The target is a SpoVG family protein from Candidatus Saccharibacteria.

Target sequence: MVVSEVNVTPVKPNNGLIAIASVVLDDSIYLNSIAVYTKLDGSYRLLYPTKQVGNKSVGYHYPINRLTSRLIEDAVFKKCSELFEGSSNDRHGKNTPDL

Starting nanobody, numbered sequentially along the chain: EVQLVESGGGLVQPGGSLRLSCAASDYDISTGNDGWYRQAPGKGREFVAAIDEFGDTSYADSVKGRFTISRDNSKNTVYLQMNSLRAEDTAVYYCAALDYSGDVKIYWGQGTQVTVSS

This is the structural model for those sequences.
């Protein structure tokens, strides 16, 4: 499986949300609207988009195994590091999620 | 409403140990990212330790090897075992939970004082 065309668009920080991401899988499937959050330790987490249907939360698209989840995470988080950690303004690091 | 209640703080001599507890209500700790921050007088809140939704732990460099985070899902409680305490560990310790269900939000406890003094 090949992950390509990784895009990370920063957003106004809100309860740990810092960006929206998209990727292309196998040059064939576009996955968008992937939320990028900071964790408590300053590392990143992905949340895939869902819709409320009755009492259930139903995913639009998401990896169904850890190997695929890890491949997407590795690609997106590499881009996040380049965007957020390569800035001279971030020399103090992140110790607390942005509230 | 989510509530986090810390306990276990106190006064201890250098080299001593304390165990902090954070009991959660209206929030399942097994599904979130839970942790501890601390704030010394005149300083900002500093990350101490976290355990994520997969059970993976992380620590600030200043506490690695001395502090251990854990959780007990049956008691819905997060623990911080603090060993080999030093004066610079003196702070108010805050439990934090990042709840990824529904509208993602961070919750904070009220804090528990830890004082390390000879």
């Amino acid at each position: 499986m090949v992950v390509s065309e990784v895009n990370v668009t920063p957003v106004k920080p809100n309860n740990g949300l810092i960006a929206i991401a998209s990727v292309v899988l196998d040059d064939s499937i576009y996955l968008n609207s992937i939320a990028v959050y900071t964790k408590l330790d300053g590392s990143y987490r992905l949340l895939y988009p869902t819709k409320q249907v009755g009492n259930k939360s139903v995913g639009y698209h998401y990896p169904i195994n850890r190997l695929t989840s890890r491949l997407i995470e590795d690609a997106v988080f590499k881009k996040c590091s380049e965007l957020f950690e390569g800035s001279s303004n971030d020399r103090h690091g992140k110790n607390t999620p942005d509230l | 409403e989510v509530q986090l209640v810390e306990s276990g703080g106190g006064l201890v001599q250098p080299g001593g140990s304390l165990r902090l507890s954070c009991a959660a209500s209206d929030y399942d700790i097994s599904t979130g990212n839970d942790g501890w921050y601390r704030q010394a007088p005149g300083k900002g809140r500093e990350f101490v330790a976290a355990i994520d939704e997969f059970g993976d732990t992380s620590y600030a460099d200043s506490v690695k090897g001395r502090f251990t985070i854990s959780r007990d899902n049956s008691k819905n409680t997060v623990y911080l075992q603090m060993n080999s305490l030093r004066a610079e560990d003196t702070a108010v310790y805050y439990c934090a939970a990042l709840d990824y269900s529904g509208d993602v939000k961070i919750y904070w406890g009220q804090g528990t004082q830890v004082t390390v003094s000879s």

All structures, and all effects of mutations on binding, are computed rather than measured.

## Step 1: S58Y

S58Y places a large aromatic ring in CDR2, where the serine lies against target D41 and hydrogen-bonds to it. The variant ranks far lower than the starting design, which remains the current lead. No reliable binding mode emerges, possibly because tyrosine cannot fit where the small hydroxyl sits.

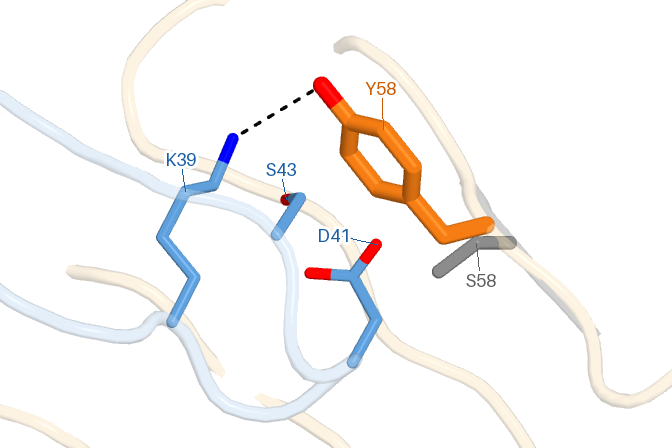
S58Y near target K39, D41 and S43, with the old side chain gray, the new one orange and target residues blue. In every panel, a dashed line is a polar contact in that particular model; the text counts only contacts that most of the models share.

## Step 2: D52R/L98S

D52R/L98S alters CDR2 D52, which forms a salt bridge with target K39, and CDR3 L98, which contacts target K39 and L40. The pair is predicted to be severely damaging. The complex cannot be modelled with confidence. Charge repulsion and lost hydrophobic contact are both plausible causes, but their effects cannot be separated.

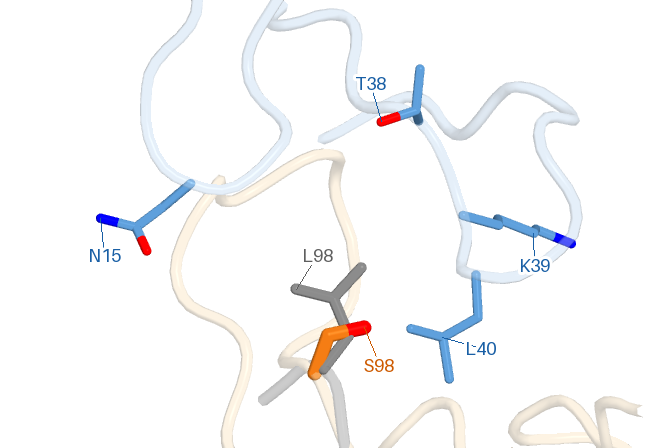
L98S, overlaid on the earlier design's pose, with target N15, T38, K39 and L40.

## Step 3: T57L/I106P

T57L/I106P changes CDR2 T57, which has no persistent target contact, and CDR3 I106, which rests against target L40 and P97. This variant scores above the starting design and becomes the current lead. L57 stays off the target, while P106 touches target N15 in place of binder K105, and binder A50 now meets target L40. Proline may reshape CDR3 helpfully, although neither mutation is tested alone.

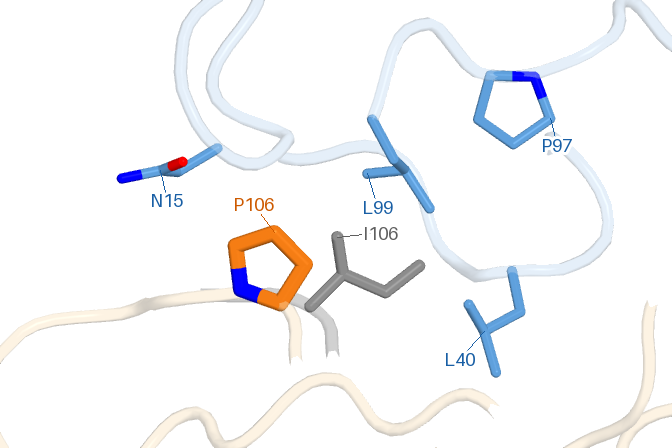
I106P with target N15, L40, P97 and L99.

## Step 4: L98W

L98W enlarges a CDR3 side chain that, in the current lead, touches target K39, L40 and L99. The calculation strongly disfavors it. No dependable pose is found, suggesting that the space around target L40 admits leucine but not an indole ring.

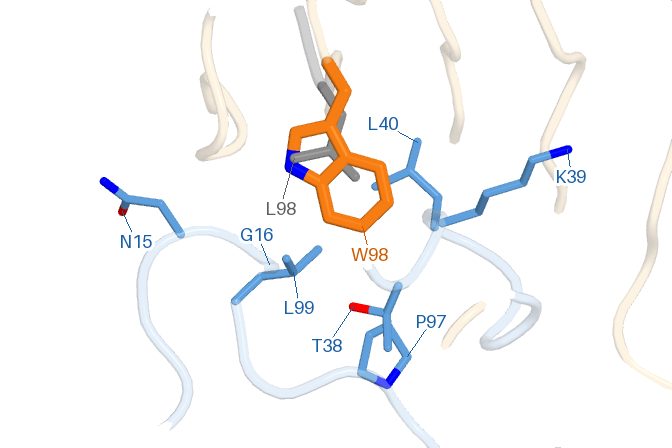
L98W, overlaid on the earlier design's pose, with target N15, G16, T38, K39, L40, P97 and L99.

## Step 5: P106L

P106L replaces the CDR3 proline lying against target N15. The variant ranks about level with the current lead, so proline stays. L106 contacts target N15 and L99 and makes a backbone hydrogen bond to N15, but these additions bring no clear predicted benefit here.

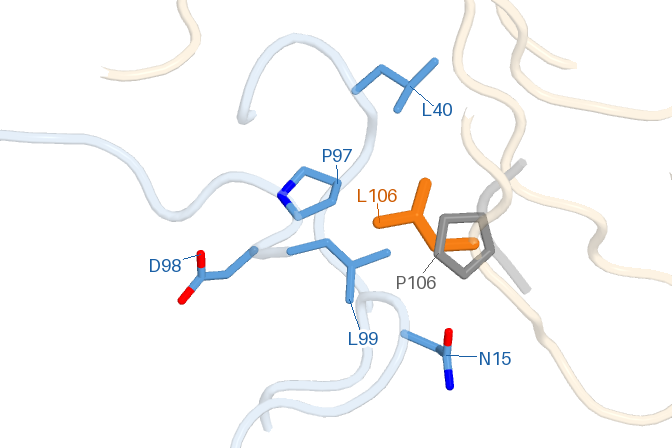
P106L with target N15, L40, P97, D98 and L99.

## Step 6: S58N

S58N substitutes an amide for the hydroxyl that hydrogen-bonds to target D41. The variant is predicted to bind more weakly. N58 keeps both the hydrogen bond and the packing, but binder L98 loses touch with target K39. The longer side chain may nudge the partners out of register.

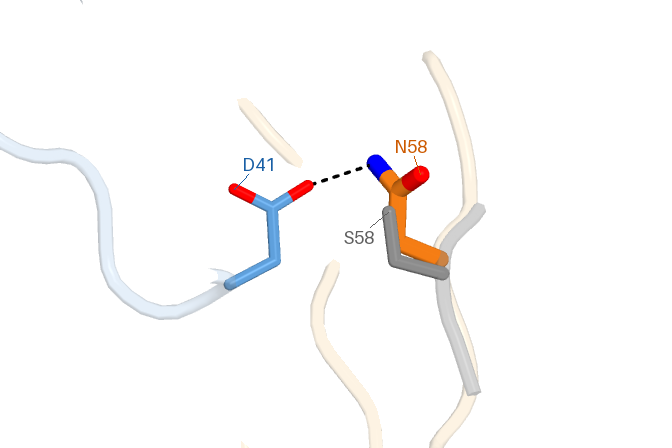
S58N beside target D41.

## Step 7: S58E/P106S

S58E/P106S changes the binder residues that contact target D41 and N15, respectively. The double mutant scores far below the current lead. Its placement on the target is uncertain. Glutamate would bring bulk and like charge next to target D41, though loss of the rigid proline may also contribute.

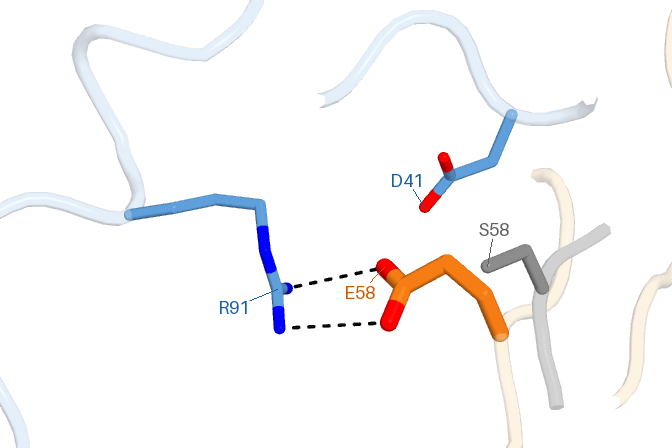
S58E with target D41 and R91.

## Step 8: S58H

S58H puts an imidazole ring in place of the serine bonded to target D41. Predicted binding is much weaker, and no convincing complex forms. Histidine can donate a hydrogen bond, as can tyrosine and asparagine, so size is the likelier problem shared by these replacements.

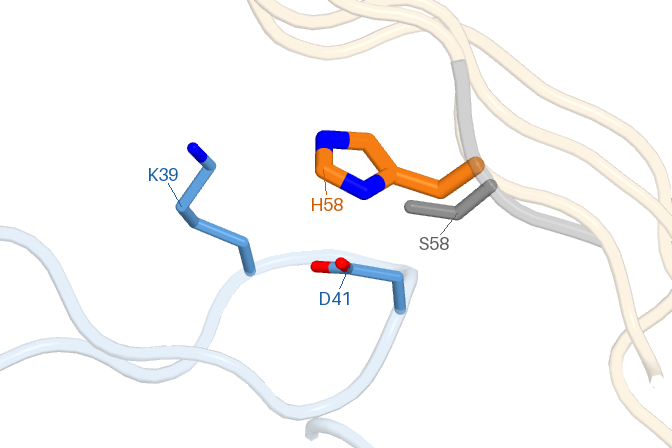
S58H with target K39 and D41.

## Step 9: N33D

N33D adds a negative charge in CDR1, where the asparagine contacts target L40 and hydrogen-bonds to its backbone. The mutation is predicted to be tolerated, without a gain, and is not kept. D33 preserves both interactions and also touches target K39, while binder Y100 loses contact with target Y37. These changes may offset one another.

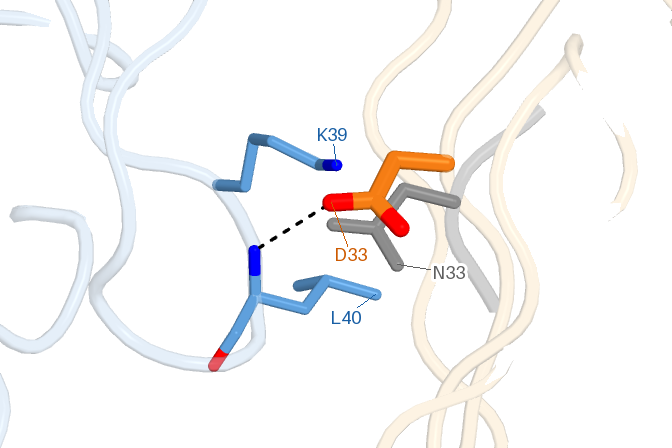
N33D with target K39 and L40.

## Step 10: Y100W

Y100W expands the CDR3 aromatic that lies on the target's strand residues Y37, R45 and L47. The variant is predicted to bind more tightly and takes over as the current lead. W100 contacts target Y37, K39 and R45, and binder K105 regains target N15. The broader indole probably covers the long lysine and arginine side chains better, and may interact favorably with their positive charges.

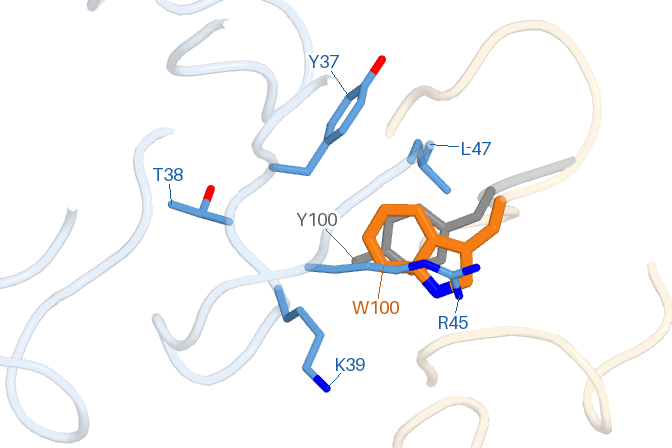
Y100W with target Y37, T38, K39, R45 and L47.

## Step 11: K105R

K105R exchanges one basic residue for another at a CDR3 position touching target N15. The ranking is essentially unchanged, and lysine is retained. Arginine makes the same contact, so its guanidinium group appears to add little.

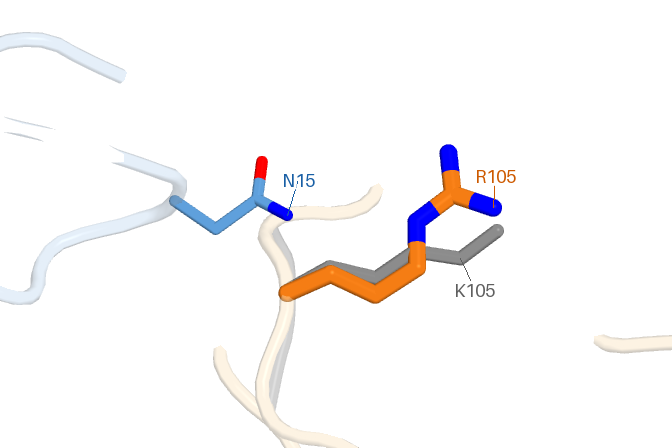
K105R beside target N15.

## Step 12: W100F

W100F shrinks the ring system covering target Y37, K39 and R45. It ranks lower than the current lead. F100 reaches all of these residues and target L47 as well, while binder K105 loses target N15. The ring's partners alone do not explain the drop, but tryptophan's advantage over both phenylalanine and tyrosine suggests that aromatic surface area matters.

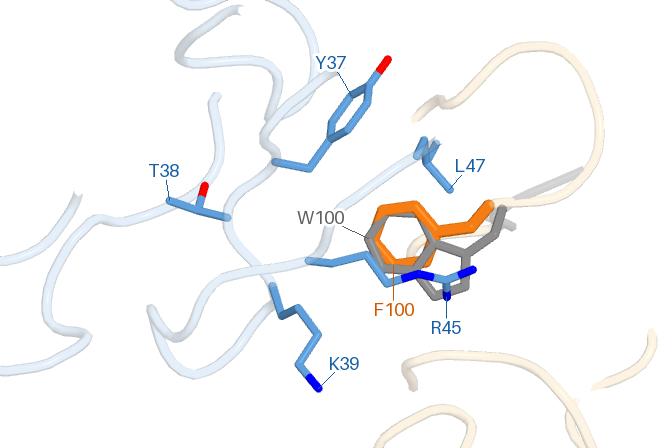
W100F with target Y37, T38, K39, R45 and L47.

## Step 13: P106L

P106L is now made alongside W100, in a design whose proline touches target N15 and L99. The calculation favors it, and it is carried forward. L106 forms a backbone hydrogen bond to target N15 and contacts both that residue and target P97. In the binder framework, Y37 gains target T96 and R45 gains target L99, while CDR3 K105 largely withdraws from target N15.

Unlike proline, leucine has a backbone NH to donate. That hydrogen bond to N15 also appears in the neutral step 5, however, so the benefit may depend on how CDR3 and the target's C-terminal tail settle once W100 is present.

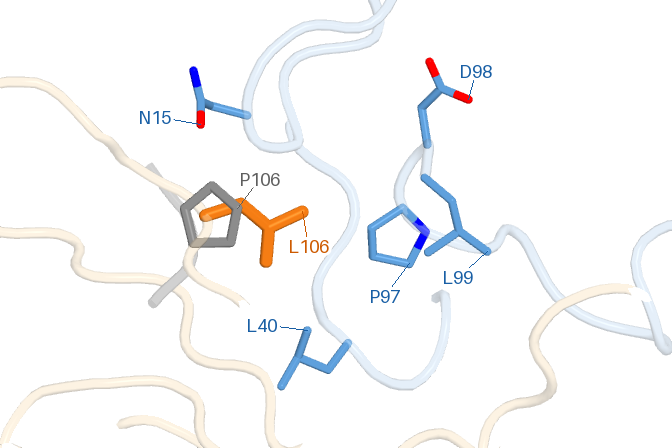
P106L among target N15, L40, P97, D98 and L99.

## Step 14: G35D

G35D introduces a charged side chain at a CDR1 glycine that only grazes target L40. The variant ranks far below the current lead. It adopts no well-defined position on the target, perhaps because the carboxylate intrudes on the largely nonpolar space that receives L40.

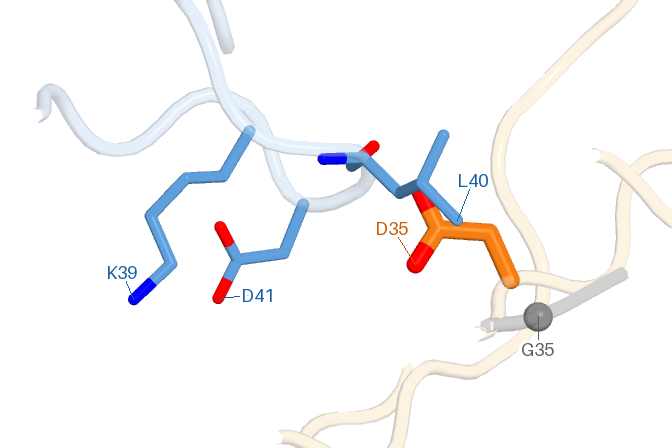
G35D, overlaid on the earlier design's pose, with target K39, L40 and D41.

## Step 15: K105R

K105R is made next to L106, with the lysine now in only marginal contact with target N15. It scores on a par with the current lead and is not adopted. R105 hydrogen-bonds to target N15, but the cost of desolvating and ordering a flexible side chain may cancel the gain.

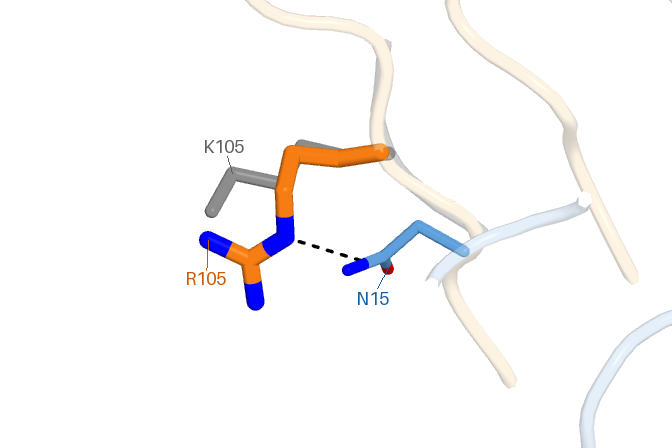
K105R with target N15.

## Step 16: D103P

D103P places proline at a CDR3 position that makes no lasting contact with the target. Predicted binding is about the same, so aspartate remains. P103 is likewise unengaged, although binder Y37 picks up target P97. The loop seems to need neither the charge nor the added rigidity here.

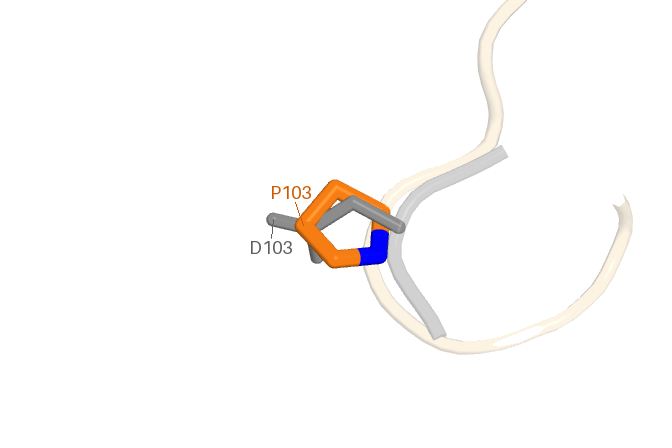
D103P, with no target residue near enough to be drawn.

## Step 17: D34N

D34N neutralizes a CDR1 residue that just brushes target L40. The calculation shows no clear preference, and the current lead stands. N34 is equally peripheral, and binder A50 loses its contact with target L40. Charge at this position appears to matter little.

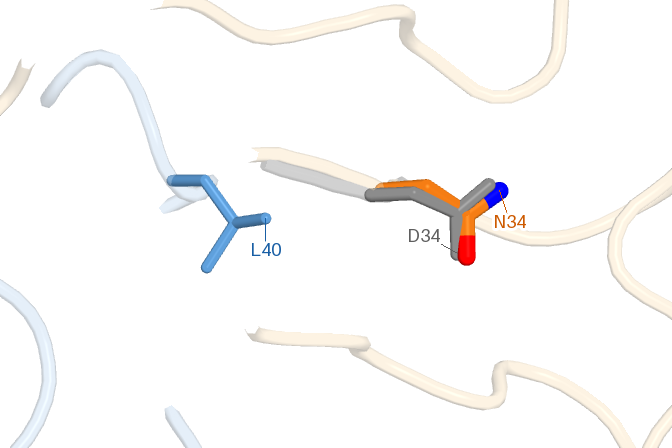
D34N near target L40.

## Step 18: T31N/E53L

T31N/E53L alters CDR1 T31, which has no stable target partner, and CDR2 E53, which forms salt bridges with target K39 and R45 and lies along the latter. The variant is predicted to bind far more weakly. No trustworthy arrangement of the complex results. Loss of the salt bridges is the likeliest cause, although an effect of T31N cannot be excluded.

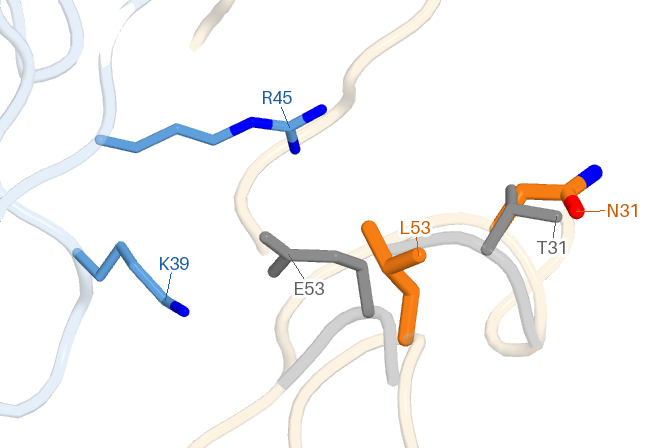
T31N/E53L, overlaid on the earlier design's pose, with target K39 and R45.

## Step 19: G35L

G35L adds a hydrophobic side chain to the glycine at the edge of target L40. The mutation is heavily disfavored by the calculation. The binding mode is unresolved, as with aspartate, which suggests that the position lacks room for a side chain of this size, whatever its polarity.

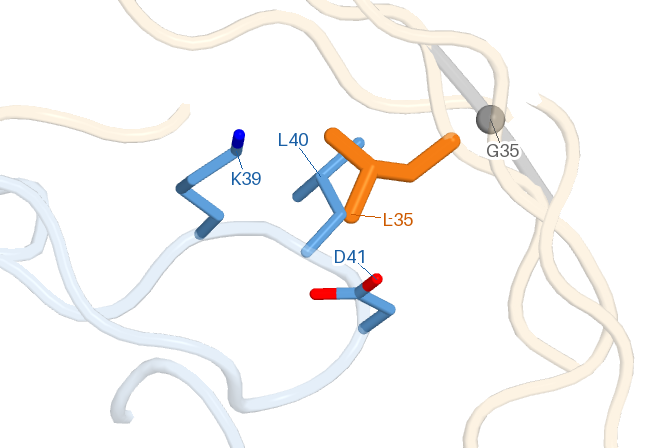
G35L, overlaid on the earlier design's pose, with target K39, L40 and D41.

## Resulting design and target preferences

The best design is that of step 13, carrying T57L/Y100W/I106L relative to the start. It ranks far higher than the starting nanobody, and its interface is predicted with confidence.

Final sequence: EVQLVESGGGLVQPGGSLRLSCAASDYDISTGNDGWYRQAPGKGREFVAAIDEFGDLSYADSVKGRFTISRDNSKNTVYLQMNSLRAEDTAVYYCAALDWSGDVKLYWGQGTQVTVSS

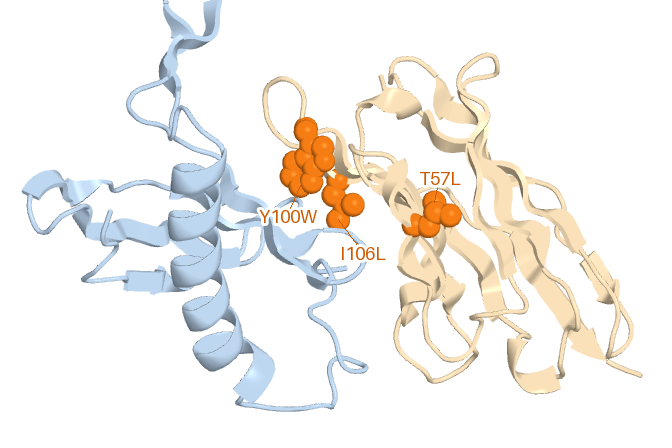
The whole final complex, with the target pale blue, the binder pale orange and side chains that differ from the start as orange spheres.

The predictions favor a binder that encloses the target's loop residue L40. Binder N33, Y37, F47, A50, A96 and L98 surround it, with N33 and Y37 also hydrogen-bonding to its backbone. This pocket appears to require glycine at position 35 and to suit a medium-sized hydrophobic residue at 98.

Next to it, target K39 and R45 are matched by the acidic binder residues D52 and E53 and by a broad aromatic at 100, where tryptophan is the best of those tried. Target D41 is best met by a small hydrogen-bond donor, the serine at 58. With W100 present, leucine is preferred to proline at 106, where it engages target N15 and P97 while the framework holds the target's tail.

Binder positions 33, 34, 103 and 105 accept the mutations tested without predicted gain, and L57 has no demonstrated role of its own. The predictions argue against added bulk at 35, 58 or 98 and, on the evidence of double mutants only, against removing the negative charge at 52 or 53.